# Nanobody substitutions against a WGR domain-containing protein from Agaricales

Target sequence: MSSTKRSTKSGPKSRYQIIKDGWGSRTNFQYSYGLKMTPEDIEEGNRILEAFEEQEKLEWEEANKNK

Starting nanobody, numbered sequentially along its chain: QVQLQESGGGLVMTGGSLRLSCAVSGRGFGLYTIAWFRQAPGKEREFVSGMLIVIEKPYSADSVKDRFTISRDKTKNTVYLQMNSLKPEDTAVYYCAAARLTPKAFLREPSDFDYWGQGTQVTVSS

In silico complex, binder last:
């Protein structure tokens, strides 16, 4: 049962938690995708983060469905 | 959970063109990276071209980027690999693969991919 994973028992990870866990900062997230901190690239980064959020939601829902 | 089916392989002469298709079934197509890999006889599976679907961002191996183009069909969950100016060294089994999102961007290693198709043979004759 023990794991280094922080629990998402009350719900899926927030965008803040996703960024922090994966990259530490928004700037690091942007850089990893070849994005700058310009308004256009921030908007593109937001679309990627929306996909991460949807993935977290679907995974959380599946984990709670199989009981 | 996700299933991939490649099609479009075959025999073609040097200089010719082929278009491979990868039909993706299952939930969450928009959340995947879809990539093409190939494996020639006696060689390891190697990355060819990929697309981060959510933003439709393509990326390719340097060896093929000026001859191969990855694209997708907006109306169905299908990804294409257009292969032009084919050479005998392009002969291989081509695989379509899918990976869920991870913090590692622009995935290129076979071990990064969660789901694989059965492959389609491309043979380029001289």
């Amino acid at each position: 049962m023990s794991s280094t994973k922080r629990s998402t028992k009350s719900g899926p990870k927030s965008r803040y938690q996703i960024i922090k866990d994966g990259w530490g900062s928004r700037t690091n997230f942007q850089y990893s995708y070849g994005l700058k901190m310009t308004p256009e690239d921030i908007e593109e980064g937001n679309r990627i983060l929306e996909a991460f959020e949807e993935q977290e939601k679907l995974e959380w829902e599946e984990a709670n469905k199989n009981k | 959970q996700v299933q991939l089916q490649e099609s479009g392989g075959g025999l073609v002469m040097t200089g010719g063109s082929l278009r491979l298709s990868c039909a993706v079934s299952g939930r969450g197509f928009g959340l995947y990276t879809i990539a093409w890999f190939r494996q020639a006889p006696g060689k390891e599976r190697e990355f060819v071209s990929g697309m981060l679907i959510v933003i439709e961002k393509p990326y390719s191996a340097d060896s093929v980027k000026d001859r191969f183009t990855i694209s997708r069909d907006k109306t169905k969950n299908t990804v294409y690999l257009q292969m032009n100016s084919l050479k005998p060294e392009d002969t291989a089994v081509y695989y379509c693969a899918a990976a869920r999102l991870t913090p590692k961007a622009f995935l290129r290693e076979p071990s990064d991919f969660d789901y694989w198709g059965q492959g389609t043979q491309v043979t380029v004759s001289s």

All structures and binding changes here are computational predictions, not experimental observations.

## CDR3 and CDR2 at the target's helices

Q: Evaluate the effect of the binder substitution F106→G on affinity, taking the starting design as the reference.

A: Predicted affinity decreases. The binder's F106, in CDR3, lies against the target's Y33, whereas glycine has no side chain and keeps no lasting contact. Losing this aromatic packing probably explains the drop, and F106 is kept.

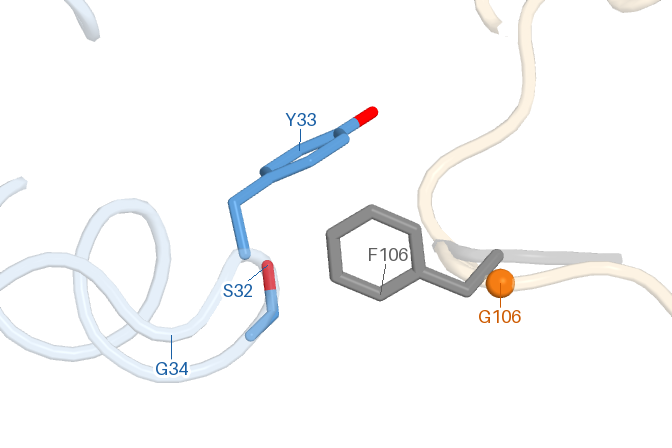
F106→G near target S32, Y33 and G34, with the old side chain gray, the new one orange and target residues blue. Only one of the repeated predictions is pictured each time, with dashes for its possible hydrogen bonds; some don't hold up in repeat predictions, and the text doesn't count them.

Q: Do V54→P, R100→D and T102→D together leave the target bound more firmly than the reference does?

A: No, far less firmly in the prediction. In the reference, CDR2's V54 packs against target I48 and A51. In CDR3, R100 forms a salt bridge with target E59, and T102 grazes target W23, Y33 and F52. The variant cannot be placed reliably. Aspartate near E59 could be repelled, but no single substitution can be blamed.

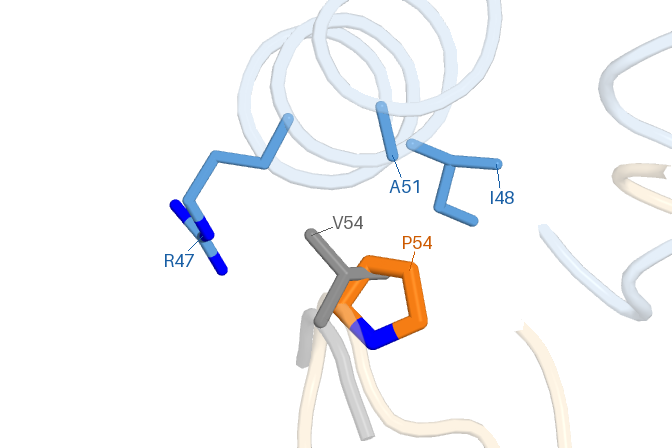
V54→P, with the variant overlaid on the earlier pose, beside target R47, I48 and A51.

Q: Up, down or flat: binding after R27→K and L52→Y?

A: Down sharply, as modelled. CDR2's L52 touches both Y33 and I48 of the target, while tyrosine keeps only Y33. In CDR1, lysine loses R27's faint contact with target L58. Binder I55 gains packing on target R47, but that does not rescue the pair. The larger ring may fit poorly where leucine sat, though it is not tested alone.

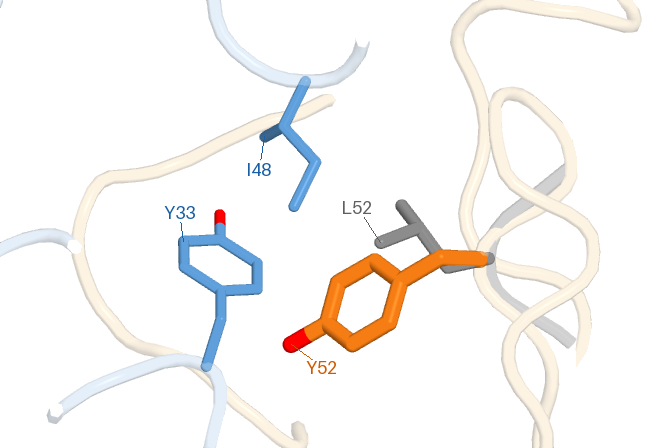
L52→Y beside target Y33 and I48.

Q: Does K57→L make the nanobody bind the target better?

A: No, predicted binding stays about the same. CDR2's K57 forms a salt bridge with target E44, which leucine trades for a glancing contact with target Y33. The bridge seems to add little, as is common for charge pairs exposed to water. The reference keeps K57.

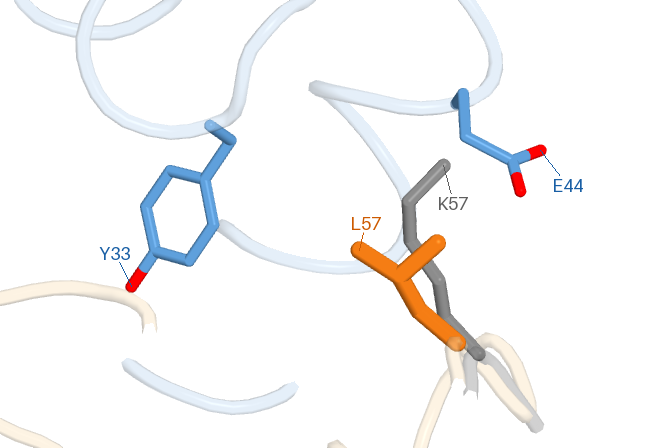
K57→L with target Y33 and E44.

Q: Evaluate the combined effect of R27→L, I55→H and A105→W on affinity.

A: Computed affinity decreases greatly, and no dependable pose emerges. Beforehand, binder R27 brushes target L58, CDR2's I55 rests on target E44 and I48, and CDR3's A105 sits against target Y33. Tryptophan may crowd a space that suits alanine, and histidine is more polar than isoleucine, but their effects cannot be separated.

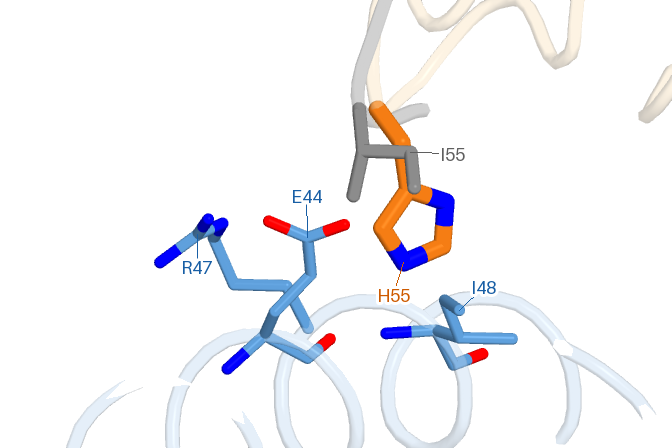
I55→H, with the variant superimposed on the earlier pose, near target E44, R47 and I48.

Q: Is the target held more firmly after L52→G, V54→I and F106→N?

A: No, it is predicted to be held much less firmly. The reference covers target Y33, I48 and A51 with these binder side chains, whereas the variant has no trustworthy placement. Glycine and asparagine remove much of that nonpolar surface, a plausible cause given the earlier result at F106.

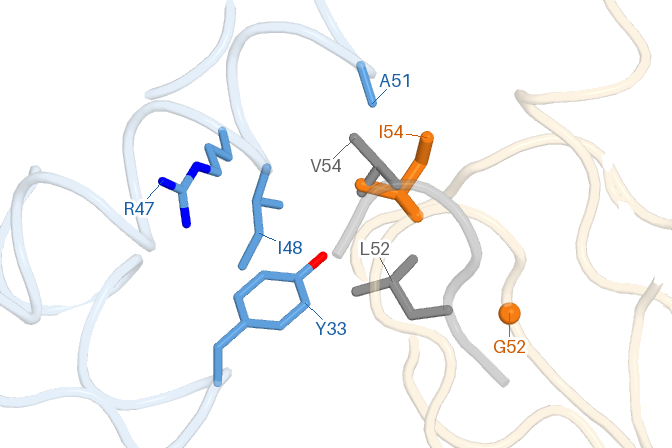
V54→I and L52→G among target Y33, R47, I48 and A51.

Q: Up, down or flat: binding after I55→V, T102→S and A105→P?

A: Up, by prediction. Binder V55 keeps isoleucine's contacts with target E44 and I48 and adds R47. P105 retains target Y33 and also reaches S32, while S102 skims target Y33 and F52 but no longer W23. Proline may both fill space and stiffen CDR3, although the credit belongs to the set. All three substitutions enter the reference.

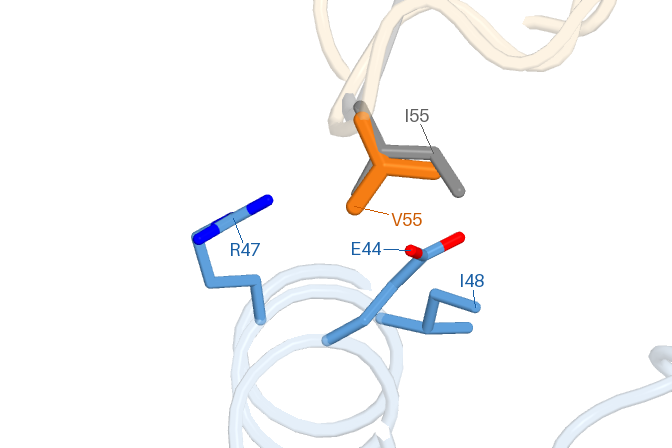
I55→V beside target E44, R47 and I48.

Q: Do L101→D and F106→V improve binding?

A: No, modelled binding is far worse, with no credible pose. In the reference, CDR3's L101 packs against target A51 and F52 and makes a backbone hydrogen bond to target Q55, while F106 meets target Y33. Burying aspartate on a nonpolar patch is usually costly, and valine lacks phenylalanine's reach, so both may contribute.

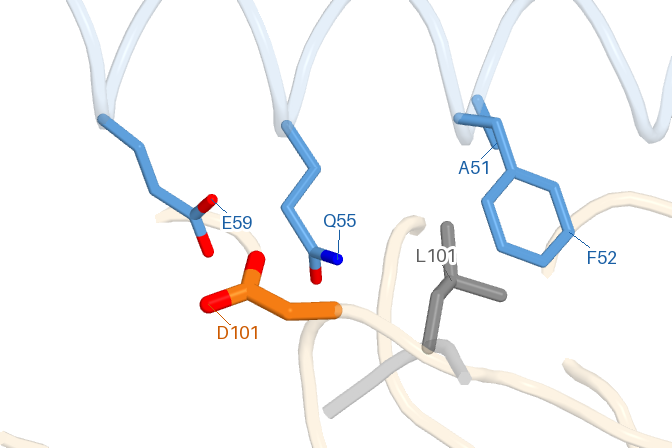
L101→D, with the variant placed on the earlier pose, near target A51, F52, Q55 and E59.

Q: Evaluate the effect of V54→P alone on affinity.

A: Predicted affinity decreases. Valine in CDR2 spans target I48 and A51, but proline touches only A51. The missing I48 contact is a likely cause, perhaps along with proline's restriction of the backbone. This suggests that V54→P contributed to the earlier loss alongside the aspartates. V54 stays.

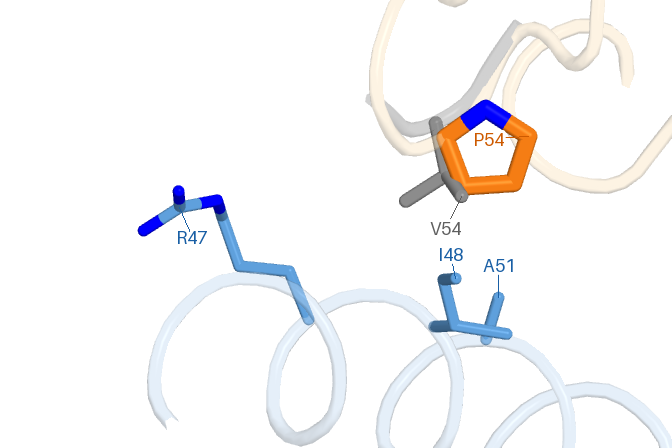
V54→P next to target R47, I48 and A51.

Q: Do R100→L and L101→Q give a firmer grip on the target than the reference has?

A: No, the computed grip is far weaker, and the binder's position becomes uncertain. In this reference, binder R100 only grazes target Q55, while L101 still packs on target A51 and F52 and hydrogen-bonds to Q55 through its backbone. That makes polar glutamine at 101 the stronger suspect, without clearing R100→L.

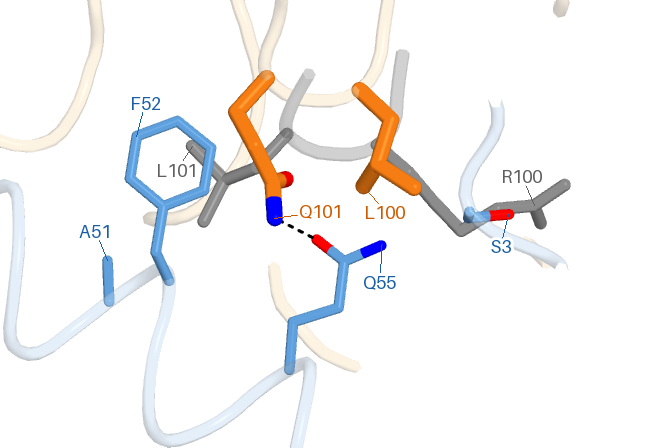
L101→Q and R100→L with target S3, A51, F52 and Q55.

## CDR1 and CDR3, in and around the contact surface

Q: Up, down or flat: binding after G30→N and S102→R?

A: Up, according to the model. CDR1's N30 lightly touches target A51, where glycine had no stable contact. R102 brushes target W23 in addition to the Y33 and F52 that serine met, yet binder P103 loses its backbone hydrogen bond to W23. These small shifts do not clearly explain the gain. Both substitutions are carried forward.

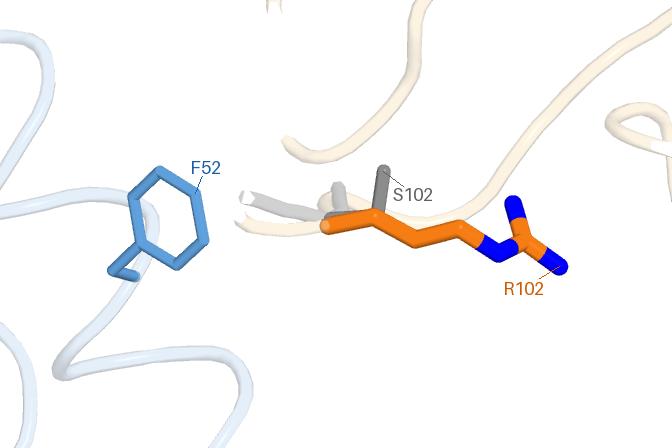
S102→R beside target F52.

Q: Does S111→E help the nanobody bind?

A: No, binding is expected to stay about the same. Neither serine nor glutamate at this CDR3 position makes lasting contact with the target, so the added charge probably faces solvent. The reference keeps S111.

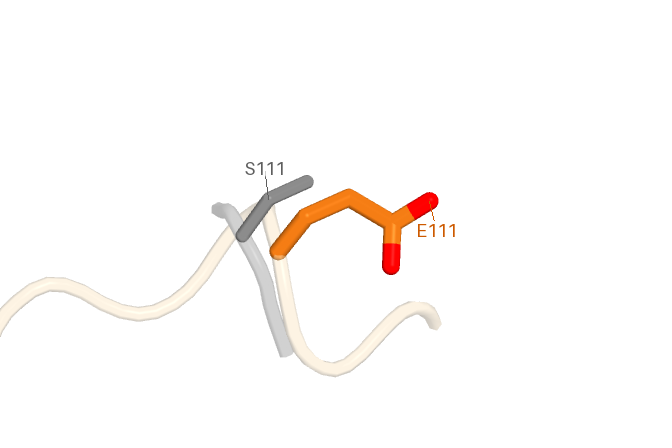
S111→E, with no target residue near enough to draw.

Q: Evaluate the effect of N30→L and L101→T on affinity.

A: Predicted affinity decreases greatly, and the binder shifts on the target. T101 packs on target Y33, giving up leucine's contacts with A51, F52 and Q55. L30 grazes target F52 and Q55 instead of A51. Binder L31 gains target F52 but loses E54, binder L52 loses target I48, and binder V55 loses target E44. L101 may anchor the whole arrangement, though N30→L could also disturb it.

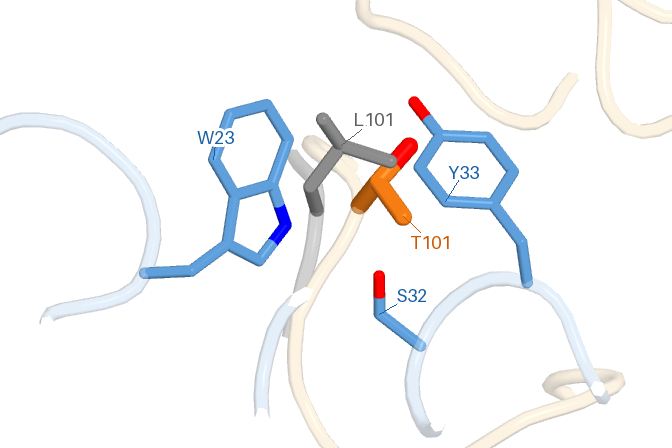
L101→T, with the old binder overlaid on the new pose, near target W23, S32 and Y33.

Q: Do G28→N and R102→S leave the target bound more firmly?

A: No, about as firmly in the prediction. CDR1's N28 just reaches target L58, which glycine did not. S102 drops arginine's light touch on target W23 while still skimming Y33 and F52, and binder P103 regains its backbone hydrogen bond to W23. Arginine thus looks dispensable, unless N28 compensates for its loss. The reference is unchanged.

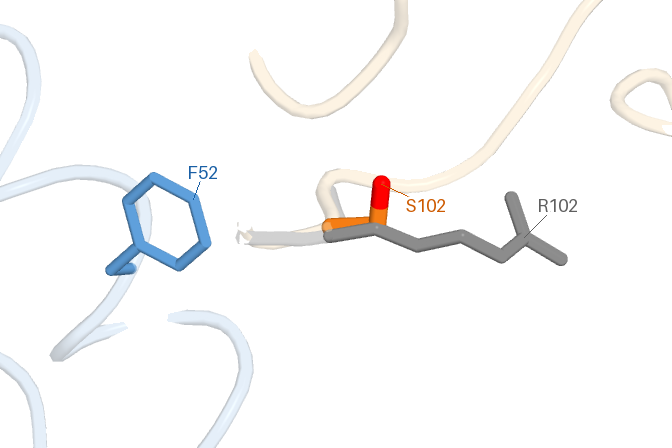
R102→S beside target F52.

Q: Up, down or flat: binding after I34→V?

A: Flat, as computed. Neither residue at this CDR1 position holds a contact with the target, and removing a methyl group presumably leaves the loop much as it was. I34 is retained.

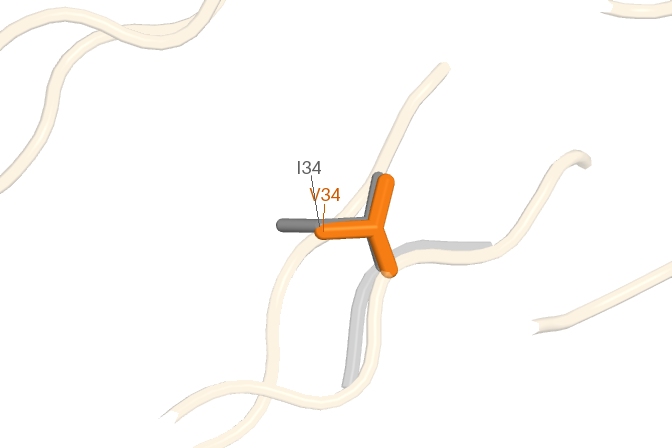
I34→V, with no target residue close enough to show.

Q: Does L107→P make the nanobody bind better?

A: Yes, predicted binding goes up. Neither leucine nor proline at this CDR3 position touches the target consistently, so contacts do not explain it. Proline might hold the loop, including neighboring F106, in a shape suited to binding. P107 joins the reference.

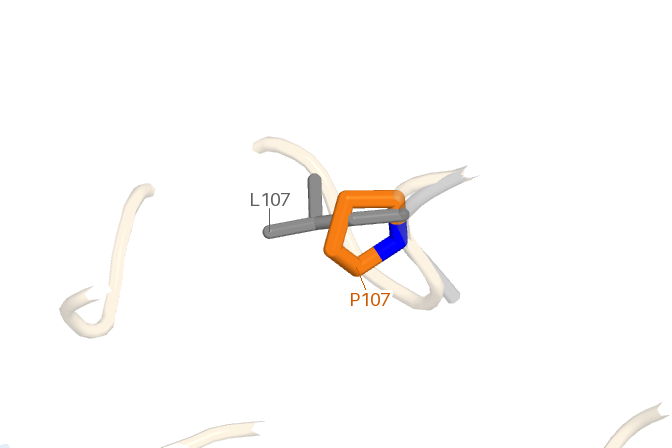
L107→P, with no target residue within drawing range.

## The nonpolar surface around target Y33 and I48

Q: Evaluate the effect of R27→Y, L52→I and F106→M on affinity.

A: Modelled affinity decreases. Binder Y27 packs against target L58, which arginine only brushed, and M106 preserves the contact with target Y33. I52 keeps Y33 too, but loses I48. Elsewhere, binder V54 gains target R47 and binder L31 loses target Q55. Leucine's shape may matter, since tyrosine at 52 also lost I48, but this step does not isolate it.

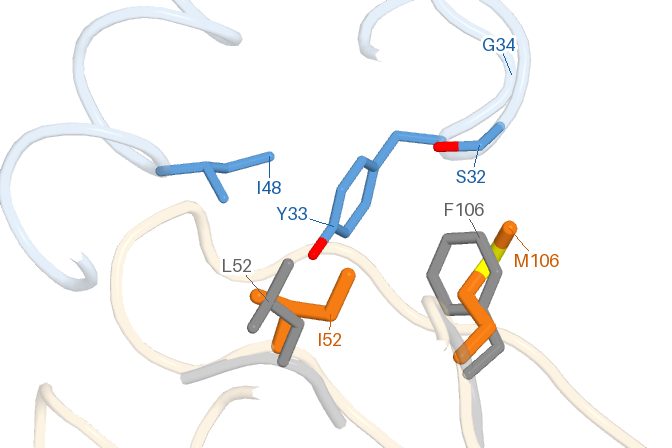
F106→M and L52→I near target S32, Y33, G34 and I48.

Q: Is the target bound more firmly with R27→V, V54→I and F106→D?

A: No, less firmly by prediction. Binder I54 keeps valine's packing on target I48 and A51, but D106 loses target Y33 and V27 loses the faint touch on target L58. The salt bridge from binder K57 to target E44 also disappears. Losing Y33 is the likeliest cause, given the result with F106→G.

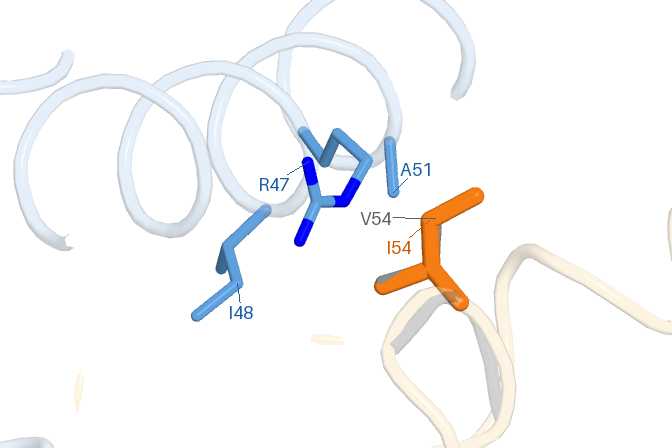
V54→I beside target R47, I48 and A51.

Q: Up, down or flat: binding after L52→Y, L101→V and P105→A?

A: Down steeply in the model, which finds no convincing pose. In the reference, binder L52 packs on target Y33 and I48, and P105 on target S32 and Y33. L101 lies on target A51 and F52, with its backbone bonded to Q55. Bulk added at 52 and removed at 101 and 105 may spoil the fit in several places at once.

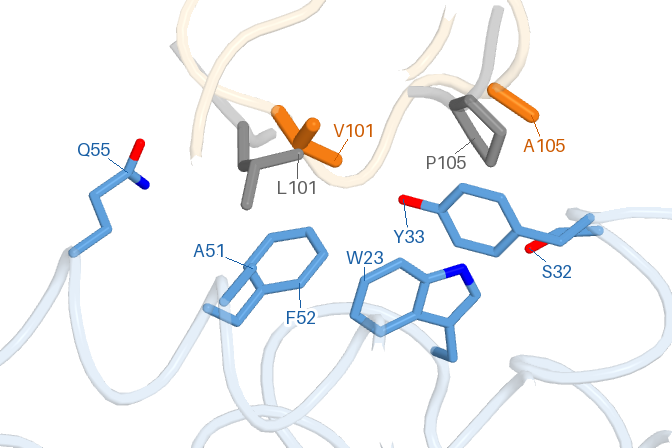
L101→V and P105→A, with the variant laid over the earlier pose, among target W23, S32, Y33, A51, F52 and Q55.

## What this target wants from a binder

The best design carries G30→N, I55→V, T102→R, A105→P and L107→P. It is predicted to bind far better than the starting nanobody, with a confidently modelled interface.

Final sequence: QVQLQESGGGLVMTGGSLRLSCAVSGRGFNLYTIAWFRQAPGKEREFVSGMLIVVEKPYSADSVKDRFTISRDKTKNTVYLQMNSLKPEDTAVYYCAAARLRPKPFPREPSDFDYWGQGTQVTVSS

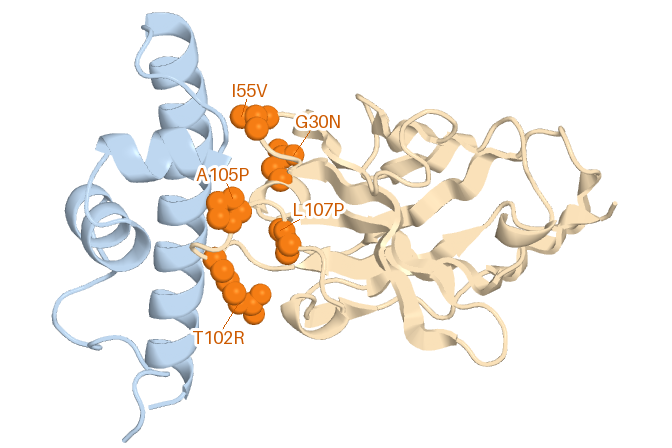
The whole final complex, with the target pale blue, the binder pale orange and the side chains that differ from the start as orange spheres.

The predictions favor closely fitted nonpolar side chains against the target's helices. Binder F106 and P105 pack on target Y33, L52 spans Y33 and I48, V54 covers I48 and A51, and V55 rests on E44 and I48. Binder L101 sits on target A51 and F52, with a backbone hydrogen bond to Q55. Single substitutions support phenylalanine at 106 and valine at 54. Evidence for leucine at 52 and 101 is consistent but comes only from combined changes, as does that for V55 and P105.

Binder L31, against target A51, E54 and Q55, and P103, against target G22 and W23, also carry the interface but are never varied. Proline is favored at binder position 107 despite making no steady contact. Charge seems less important: the K57 salt bridge can be traded away, and R100 ends up against target Q55 without its original bridge to E59.

The predictions argue against glycine at 106 and proline at 54. Less directly, they disfavor small or polar replacements for L101 and F106, and substitutions at 52 that give up contact with the target's I48.